Student: The target is a PTS EIIB type-3 domain-containing protein from Enterococcus, possibly just one domain of it, and the design is a 75-residue minibinder.

Target sequence: MSTAVVVYQSTPMIGTSKFPSGNILGMFKQKKLVSQLNQALEKKGSNWLAVLDDSIADIDLIAQRADAIICVPGLQKQFDFKDYPKEKVFYFDSLSYHELVLDKVIDFLELIKKRKG

Starting design: SYAVISQLKKYADLIDDPEARRRMSAYLDRLDNAGNVSKEEYVTAISILIAQFKDEGEPEKVKALQNLMQFVLNN

Modelled complex:
């Protein structure tokens, strides 16, 4: 079982909203994304499980469990991945995220798995 | 309102990534052509643009769109 961690916050948020997403309505979108992604992965017989980050965007904790990282739109220039392999990070484009277009992120996850094995 | 949708189309034209610009313009055209654009649809479109400009490193456009968001939420 491989774990894909969905990251929807940046750290540290100096000069930004005190709330993780800055928008309560955004929380429903992240949960819907994970639910639909896991449904699609299960239907394909994949060994991937998507989970929401629960560490308030702590890359050291995320890297310990993440076989891949999935970033929601808006984080590409704000999230410090440190030494995490860039080839294991997927960035949603903003419109695809809103429309929950999952084909590219699924192809990305399967590519990582194919390389390993 | 027609003023909000027109403003959103102007911001879409400022997207640097050509494919993202094309797709966002098409999205806003579909909203405009359907008529009766709801507040929720405006909020969604503004949120999409904010995230796009954050990824493009455009903080001034992000701030302007956040101000537009407040206007839409208050009216």
């Amino acid at each position: 079982m491989s774990t894909a961690v969905v990251v929807y916050q940046s750290t540290p948020m100096i000069g930004t909203s005190k709330f993780p997403s800055g928008n309560i309505l955004g929380m429903f979108k992240q949960k819907k994304l994970v639910s639909q992604l896991n449904q699609a992965l299960e239907k394909k017989g994949s060994n991937w499980l998507a989970v929401l980050d629960d560490s308030i965007a702590d890359i050291d904790l995320i890297a310990q469990r993440a076989d891949a990282i999935i970033c929601v739109p808006g984080l590409q220039k704000q999230f410090d991945f440190k030494d995490y392999p860039k080839e294991k990070v997927f960035y949603f484009d903003s419109l695809s995220y809103h429309e929950l277009v999952l084909d590219k992120v699924i192809d990305f996850l399967e590519l990582i798995k194919k390389r390993k094995g | 309102s027609y003023a909000v949708i027109s403003q959103l189309k102007k911001y879409a034209d400022l997207i640097d990534d050509p494919e993202a610009r094309r797709r966002m313009s098409a999205y806003l055209d579909r909203l405009d052509n359907a008529g009766n654009v709801s507040k929720e649809e405006y909020v969604t479109a503004i949120s999409i643009l904010i995230a796009q400009f954050k990824d493009e490193g455009e903080p001034e456009k992000v701030k302007a769109l956040q101000n537009l968001m407040q206007f839409v939420l208050n009216n």

How does the binder sit?

Tutor: Every structure and outcome here is computed, not measured. From the binder's second helix, R23 forms a salt bridge with target D93, lies against L95 and hydrogen-bonds to S96. Binder Y27 leans on target L95 and hydrogen-bonds to H98, while binder R30 pairs with target E99.

On the binder's third helix, T44 meets target H98, and I48 covers target S94, L95 and H98. Binder A51, K54 and D55 face a target loop: A51 rests on P73, K54 on G74, and D55 hydrogen-bonds to the backbone of G74, L75 and Q76. This design is our initial incumbent, the best so far, on which each candidate is built.

Student: With R23->Q, A51->S and K54->R, is the binder predicted to become less sticky?

Tutor: Yes, far less, and no reliable pose emerges. Glutamine lacks the charge that pairs with target D93, and serine puts a polar group beside target P73. Either could matter, but three simultaneous mutations cannot be told apart.

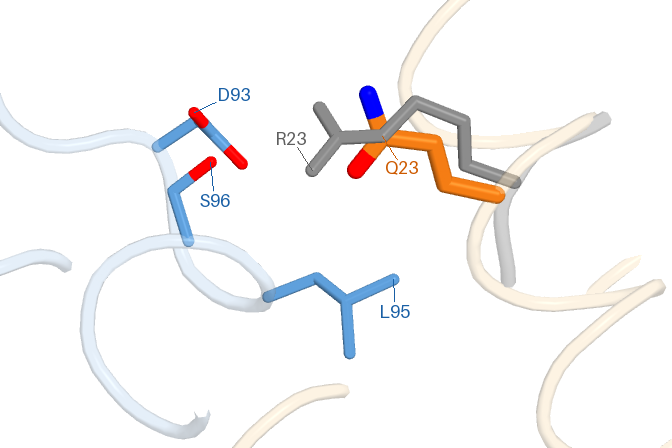
R23->Q overlaid on the earlier pose near target D93, L95 and S96, with the old side chain gray, the new one orange and target residues blue. Each close-up shows one of several predicted models, with close polar atoms joined by dashes; the discussion ignores those that don't recur across predictions.

Student: Would R23->Y alone bind better or worse than the incumbent?

Tutor: Far worse, by prediction, with no dependable placement. Arginine offers a long stem for target L95 and a charged tip for D93 and S96. Tyrosine's rigid, neutral ring probably cannot serve both purposes.

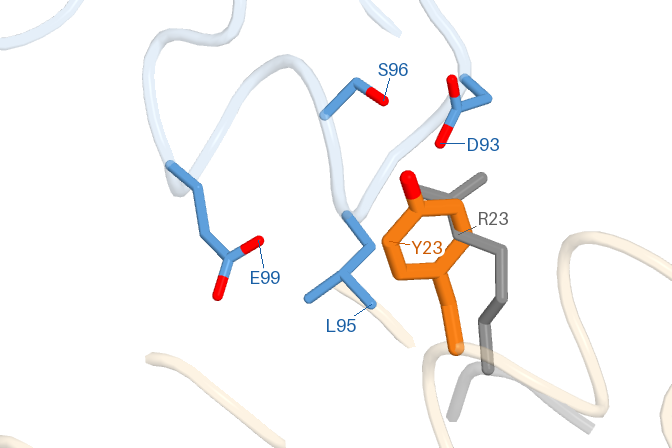
R23->Y overlaid on the earlier pose near target D93, L95, S96 and E99.

Student: Is Y27->F bad news for binding?

Tutor: Neither good nor bad in the prediction, so Y27 stays. The ring still lies on target L95 but loses its contact with H98, including the hydrogen bond. The hydroxyl therefore seems dispensable.

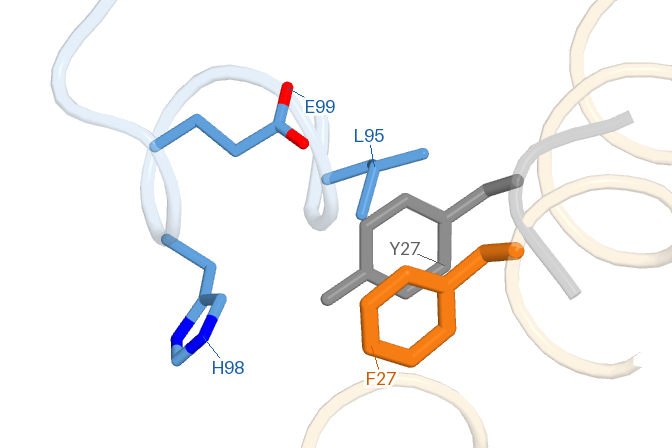
Y27->F beside target L95, H98 and E99.

Student: Do R23->H, A51->N and D55->E make it less sticky?

Tutor: Yes, predicted binding falls steeply and the pose becomes uncertain. Histidine is shorter than arginine and mostly neutral, asparagine brings polarity to target P73, and glutamate moves the carboxylate that meets the target's backbone. Any of these could contribute.

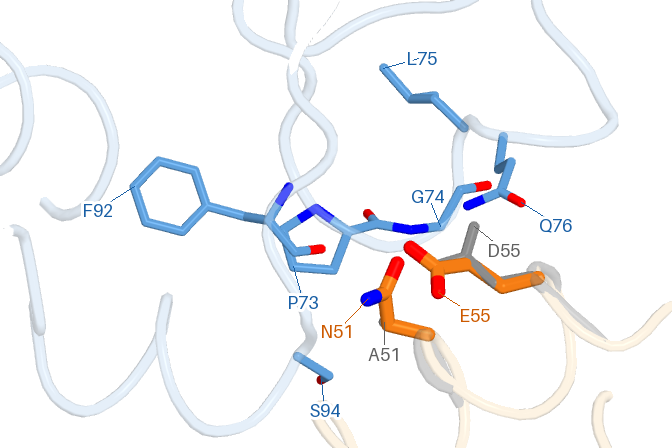
D55->E and A51->N overlaid on the earlier pose near target P73, G74, L75 and Q76.

Student: Should I expect better or worse binding from D55->I?

Tutor: Much worse, and the binder has no convincing pose. Aspartate can accept hydrogen bonds from backbone NH groups, which suits the target's G74 to Q76 stretch. Isoleucine cannot, so it probably removes an anchor.

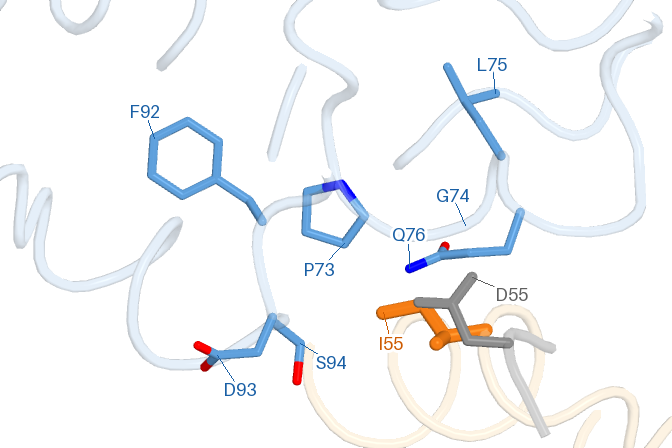
D55->I beside target G74, L75 and Q76.

Student: Is E56->R good or bad news?

Tutor: Neither; predicted binding is about the same, and the incumbent stands. Both side chains only graze target K77. Reversing a charge beside a lysine might seem costly, but this third-helix position is apparently too peripheral.

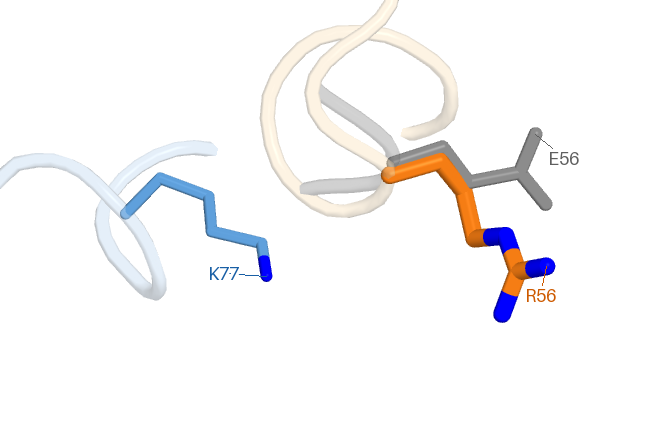
E56->R beside target K77.

Student: Does Q52->L reduce stickiness?

Tutor: Yes, drastically in the prediction, leaving no trustworthy pose. Q52, on the third helix, merely brushes target S94, so its contacts don't explain the loss.

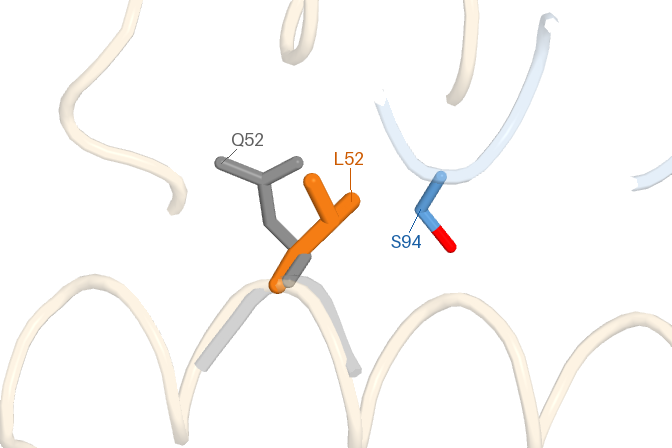
Q52->L overlaid on the earlier pose near target S94.

Student: If I order A51->L, should it bind better or worse?

Tutor: Better; predicted binding improves, and this candidate becomes the incumbent. Alanine reaches only target P73, whereas leucine also reaches S94. The larger nonpolar side chain plausibly fills space between the target's loop and its helix.

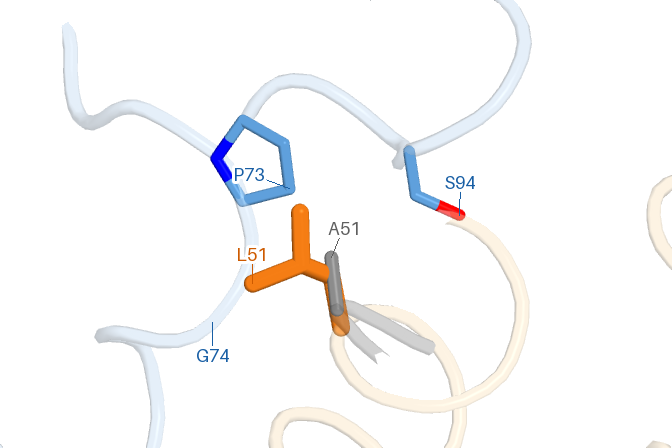
A51->L beside target P73, G74 and S94.

Student: Are A20->L, D32->E and N67->D bad news?

Tutor: No, good news for predicted binding, and all three join L51 in the new incumbent. On the second helix, A20 has no lasting contact, but L20 settles against target D93 and L95. Binder positions 32 and 67, on the second and fourth helices, make no consistent contact before or after. Added packing is a plausible explanation, though this candidate isolates no single mutation.

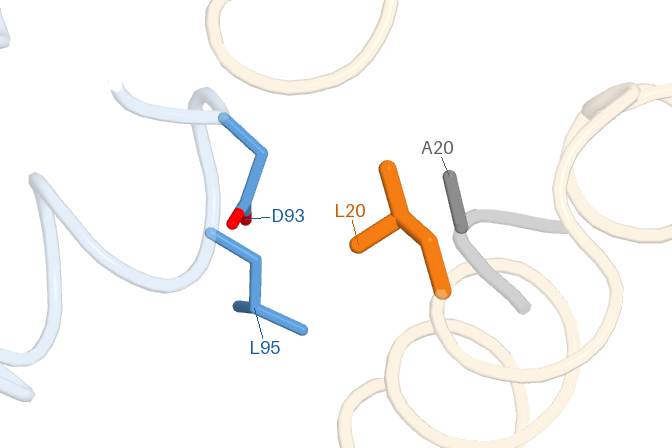
A20->L beside target D93 and L95.

Student: With L20->N, R23->T and K54->E, is it less sticky?

Tutor: Yes, far less by prediction, with no credible pose. Asparagine gives up leucine's nonpolar surface at target L95. Threonine cannot make the salt bridges that R23 has with target D93 and, in this incumbent, E99. Binder K54 only skims the target's loop by now, but its charge reversal cannot be cleared of blame.

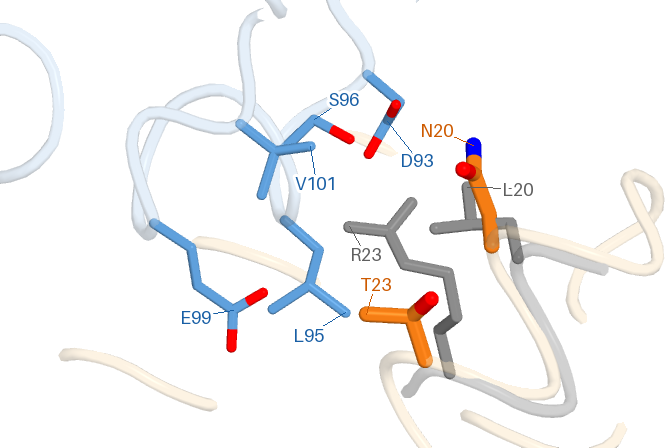
R23->T and L20->N overlaid on the earlier pose near target D93, L95, S96 and E99.

Student: Do L20->A, E32->D and L51->A bind better or worse than the incumbent?

Tutor: Far worse in the prediction, and the binder shifts. Binder position 20 loses target D93 and L95. Binder L51, which here touches target L25, P73, G74 and S94, shrinks to an alanine touching only P73. Position 32 remains out of contact. Lost packing fits the result, although each mutation's share is unknown.

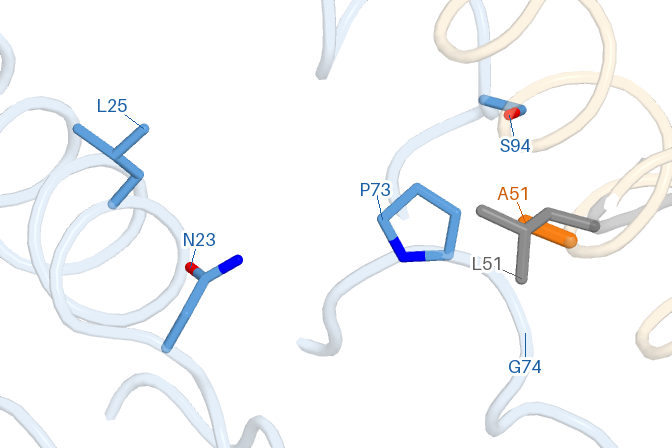
L51->A beside target L25, P73, G74 and S94.

Student: Is D55->H bad news?

Tutor: Yes, very bad for predicted binding, and the placement is unreliable. Histidine can hydrogen-bond, but its bulkier ring is unlikely to match a compact carboxylate against the backbone of target G74, L75 and Q76. Polarity alone seems insufficient.

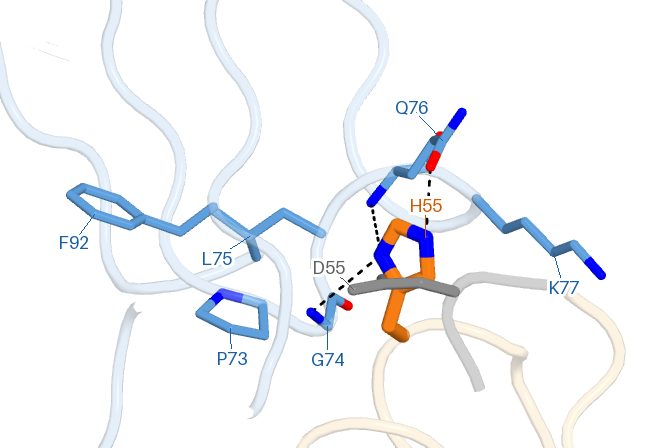
D55->H beside target G74, L75 and Q76.

Student: Does L51->F make the binder less sticky?

Tutor: Yes, it is predicted to be less sticky. Phenylalanine keeps target P73 and gains S21, but loses L25, G74 and S94. The broad, flat ring seems to fit this space less well than leucine.

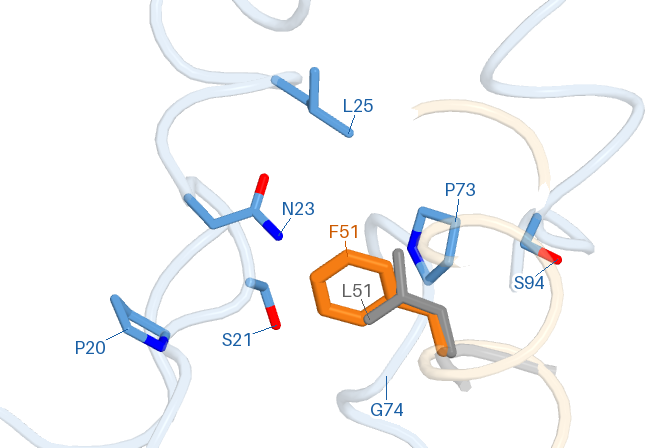
L51->F beside target S21, L25, P73 and S94.

Student: And D16->E, S25->L and L51->F together, better or worse?

Tutor: Worse; predicted binding drops. Binder positions 16, in a loop, and 25, on the second helix, have no sustained target contact in either form. F51 meets target S21, G22, P73 and G74 but again misses L25 and S94. Since L51->F also loses alone, it is the likely cause.

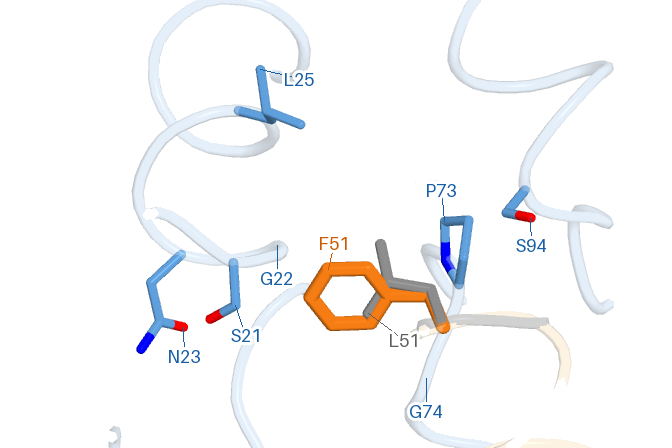
L51->F beside target S21, G22, P73, G74 and S94.

Student: Is L20->F good or bad news?

Tutor: Good news: predicted binding improves, and F20 enters the incumbent. Its partners are still target D93 and L95, so the list of contacts doesn't explain the gain. The ring may cover them more fully than leucine does.

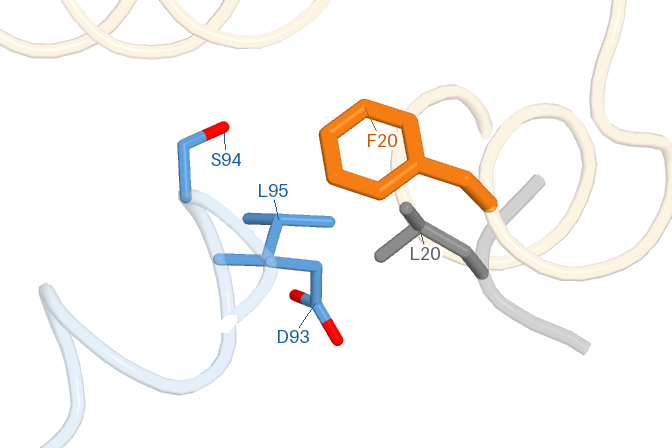
L20->F beside target D93, S94 and L95.

Student: Does F20->Q reduce stickiness?

Tutor: Yes, predicted binding weakens. Glutamine stays against target D93 but lets go of L95. That suggests position 20 earns its place through nonpolar contact with the target's leucine.

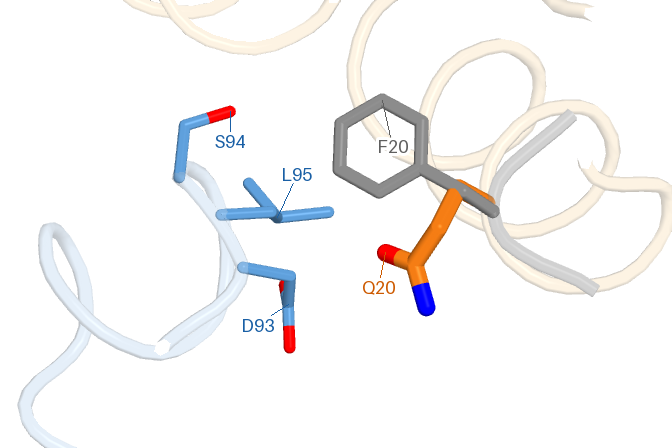
F20->Q beside target D93, S94 and L95.

Student: Would L51->K bind better or worse?

Tutor: Far worse, according to the prediction, with no well-defined pose. Leucine nestles against target P73 and S94. Lysine would bring a charge there with no obvious partner, and shielding a charge from water is costly.

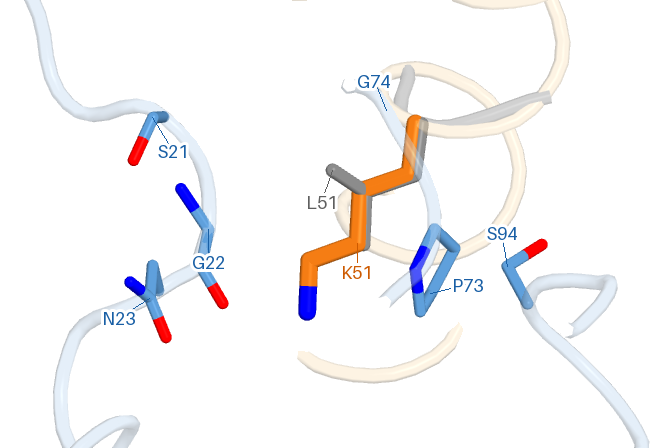
L51->K overlaid on the earlier pose near target P73, G74 and S94.

Student: Is V43->I bad news?

Tutor: Neither good nor bad; predicted binding is about level, and V43 stays. This third-helix position has no persistent target contact with either residue, so the extra carbon seems to have little to work on.

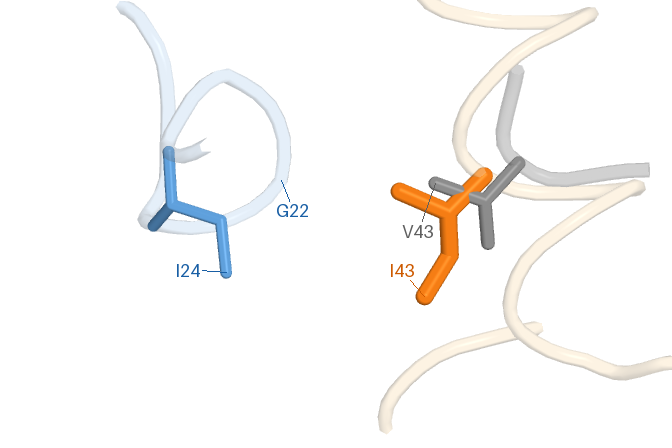
V43->I with target G22 and I24.

Student: With F20->M, R23->H and L51->T, is it less sticky?

Tutor: Yes, far less in the prediction, and no firm pose remains. The mutations remove the ring over target L95, the arginine paired with D93 and the leucine against P73 and S94. Their separate effects are unknown, so this says little about methionine itself.

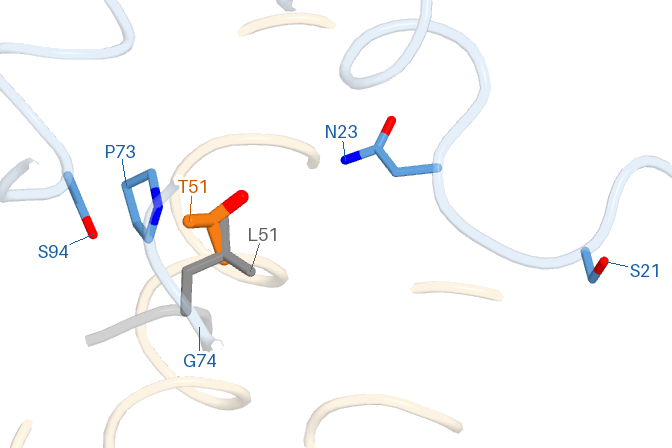
L51->T beside target P73, G74 and S94.

Student: Which design comes out best overall?

Tutor: The one carrying A20->F, D32->E, A51->L and N67->D. Its predicted binding is far better than the start's, and its modelled interface is confident.

Final design: SYAVISQLKKYADLIDDPEFRRRMSAYLDRLENAGNVSKEEYVTAISILILQFKDEGEPEKVKALQDLMQFVLNN

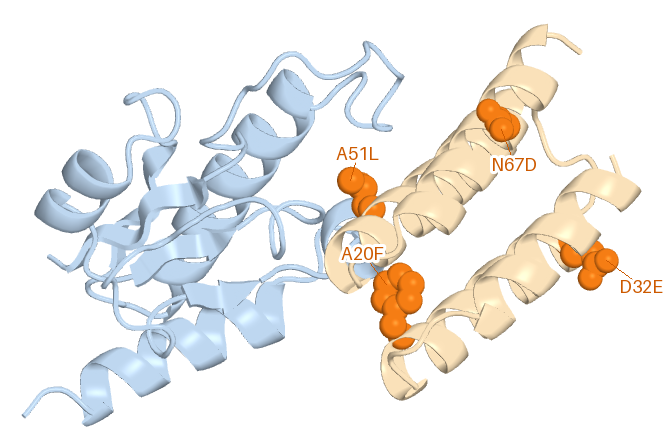
The final complex, with the target pale blue, the binder pale orange and side chains that differ from the start as orange spheres.

Student: What does this target want from a binder?

Tutor: The predictions favor nonpolar cover over target L95, supplied by binder F20, M24, Y27 and I48 and the stem of R23. At binder position 20, phenylalanine does better than leucine or glutamine. At 51, against target P73 and S94, they favor a medium-sized aliphatic side chain: leucine beats alanine, phenylalanine and lysine.

They also favor keeping binder R23 for target D93 and S96, and binder D55 for the backbone of target G74 to Q76. Every candidate altering either fares far worse, though only tyrosine at 23 and isoleucine or histidine at 55 are tried alone. Salt bridges from binder E19 to target K104 and binder R30 to target E99 round out the modelled interface, along with binder T44 on target H98, but none of these is varied.

Binder positions 27, 43 and 56 tolerate the mutations tried. The predictions argue against a polar side chain at 20, a ring or positive charge at 51, losing R23 or D55, and leucine at 52, despite how lightly Q52 touches the target.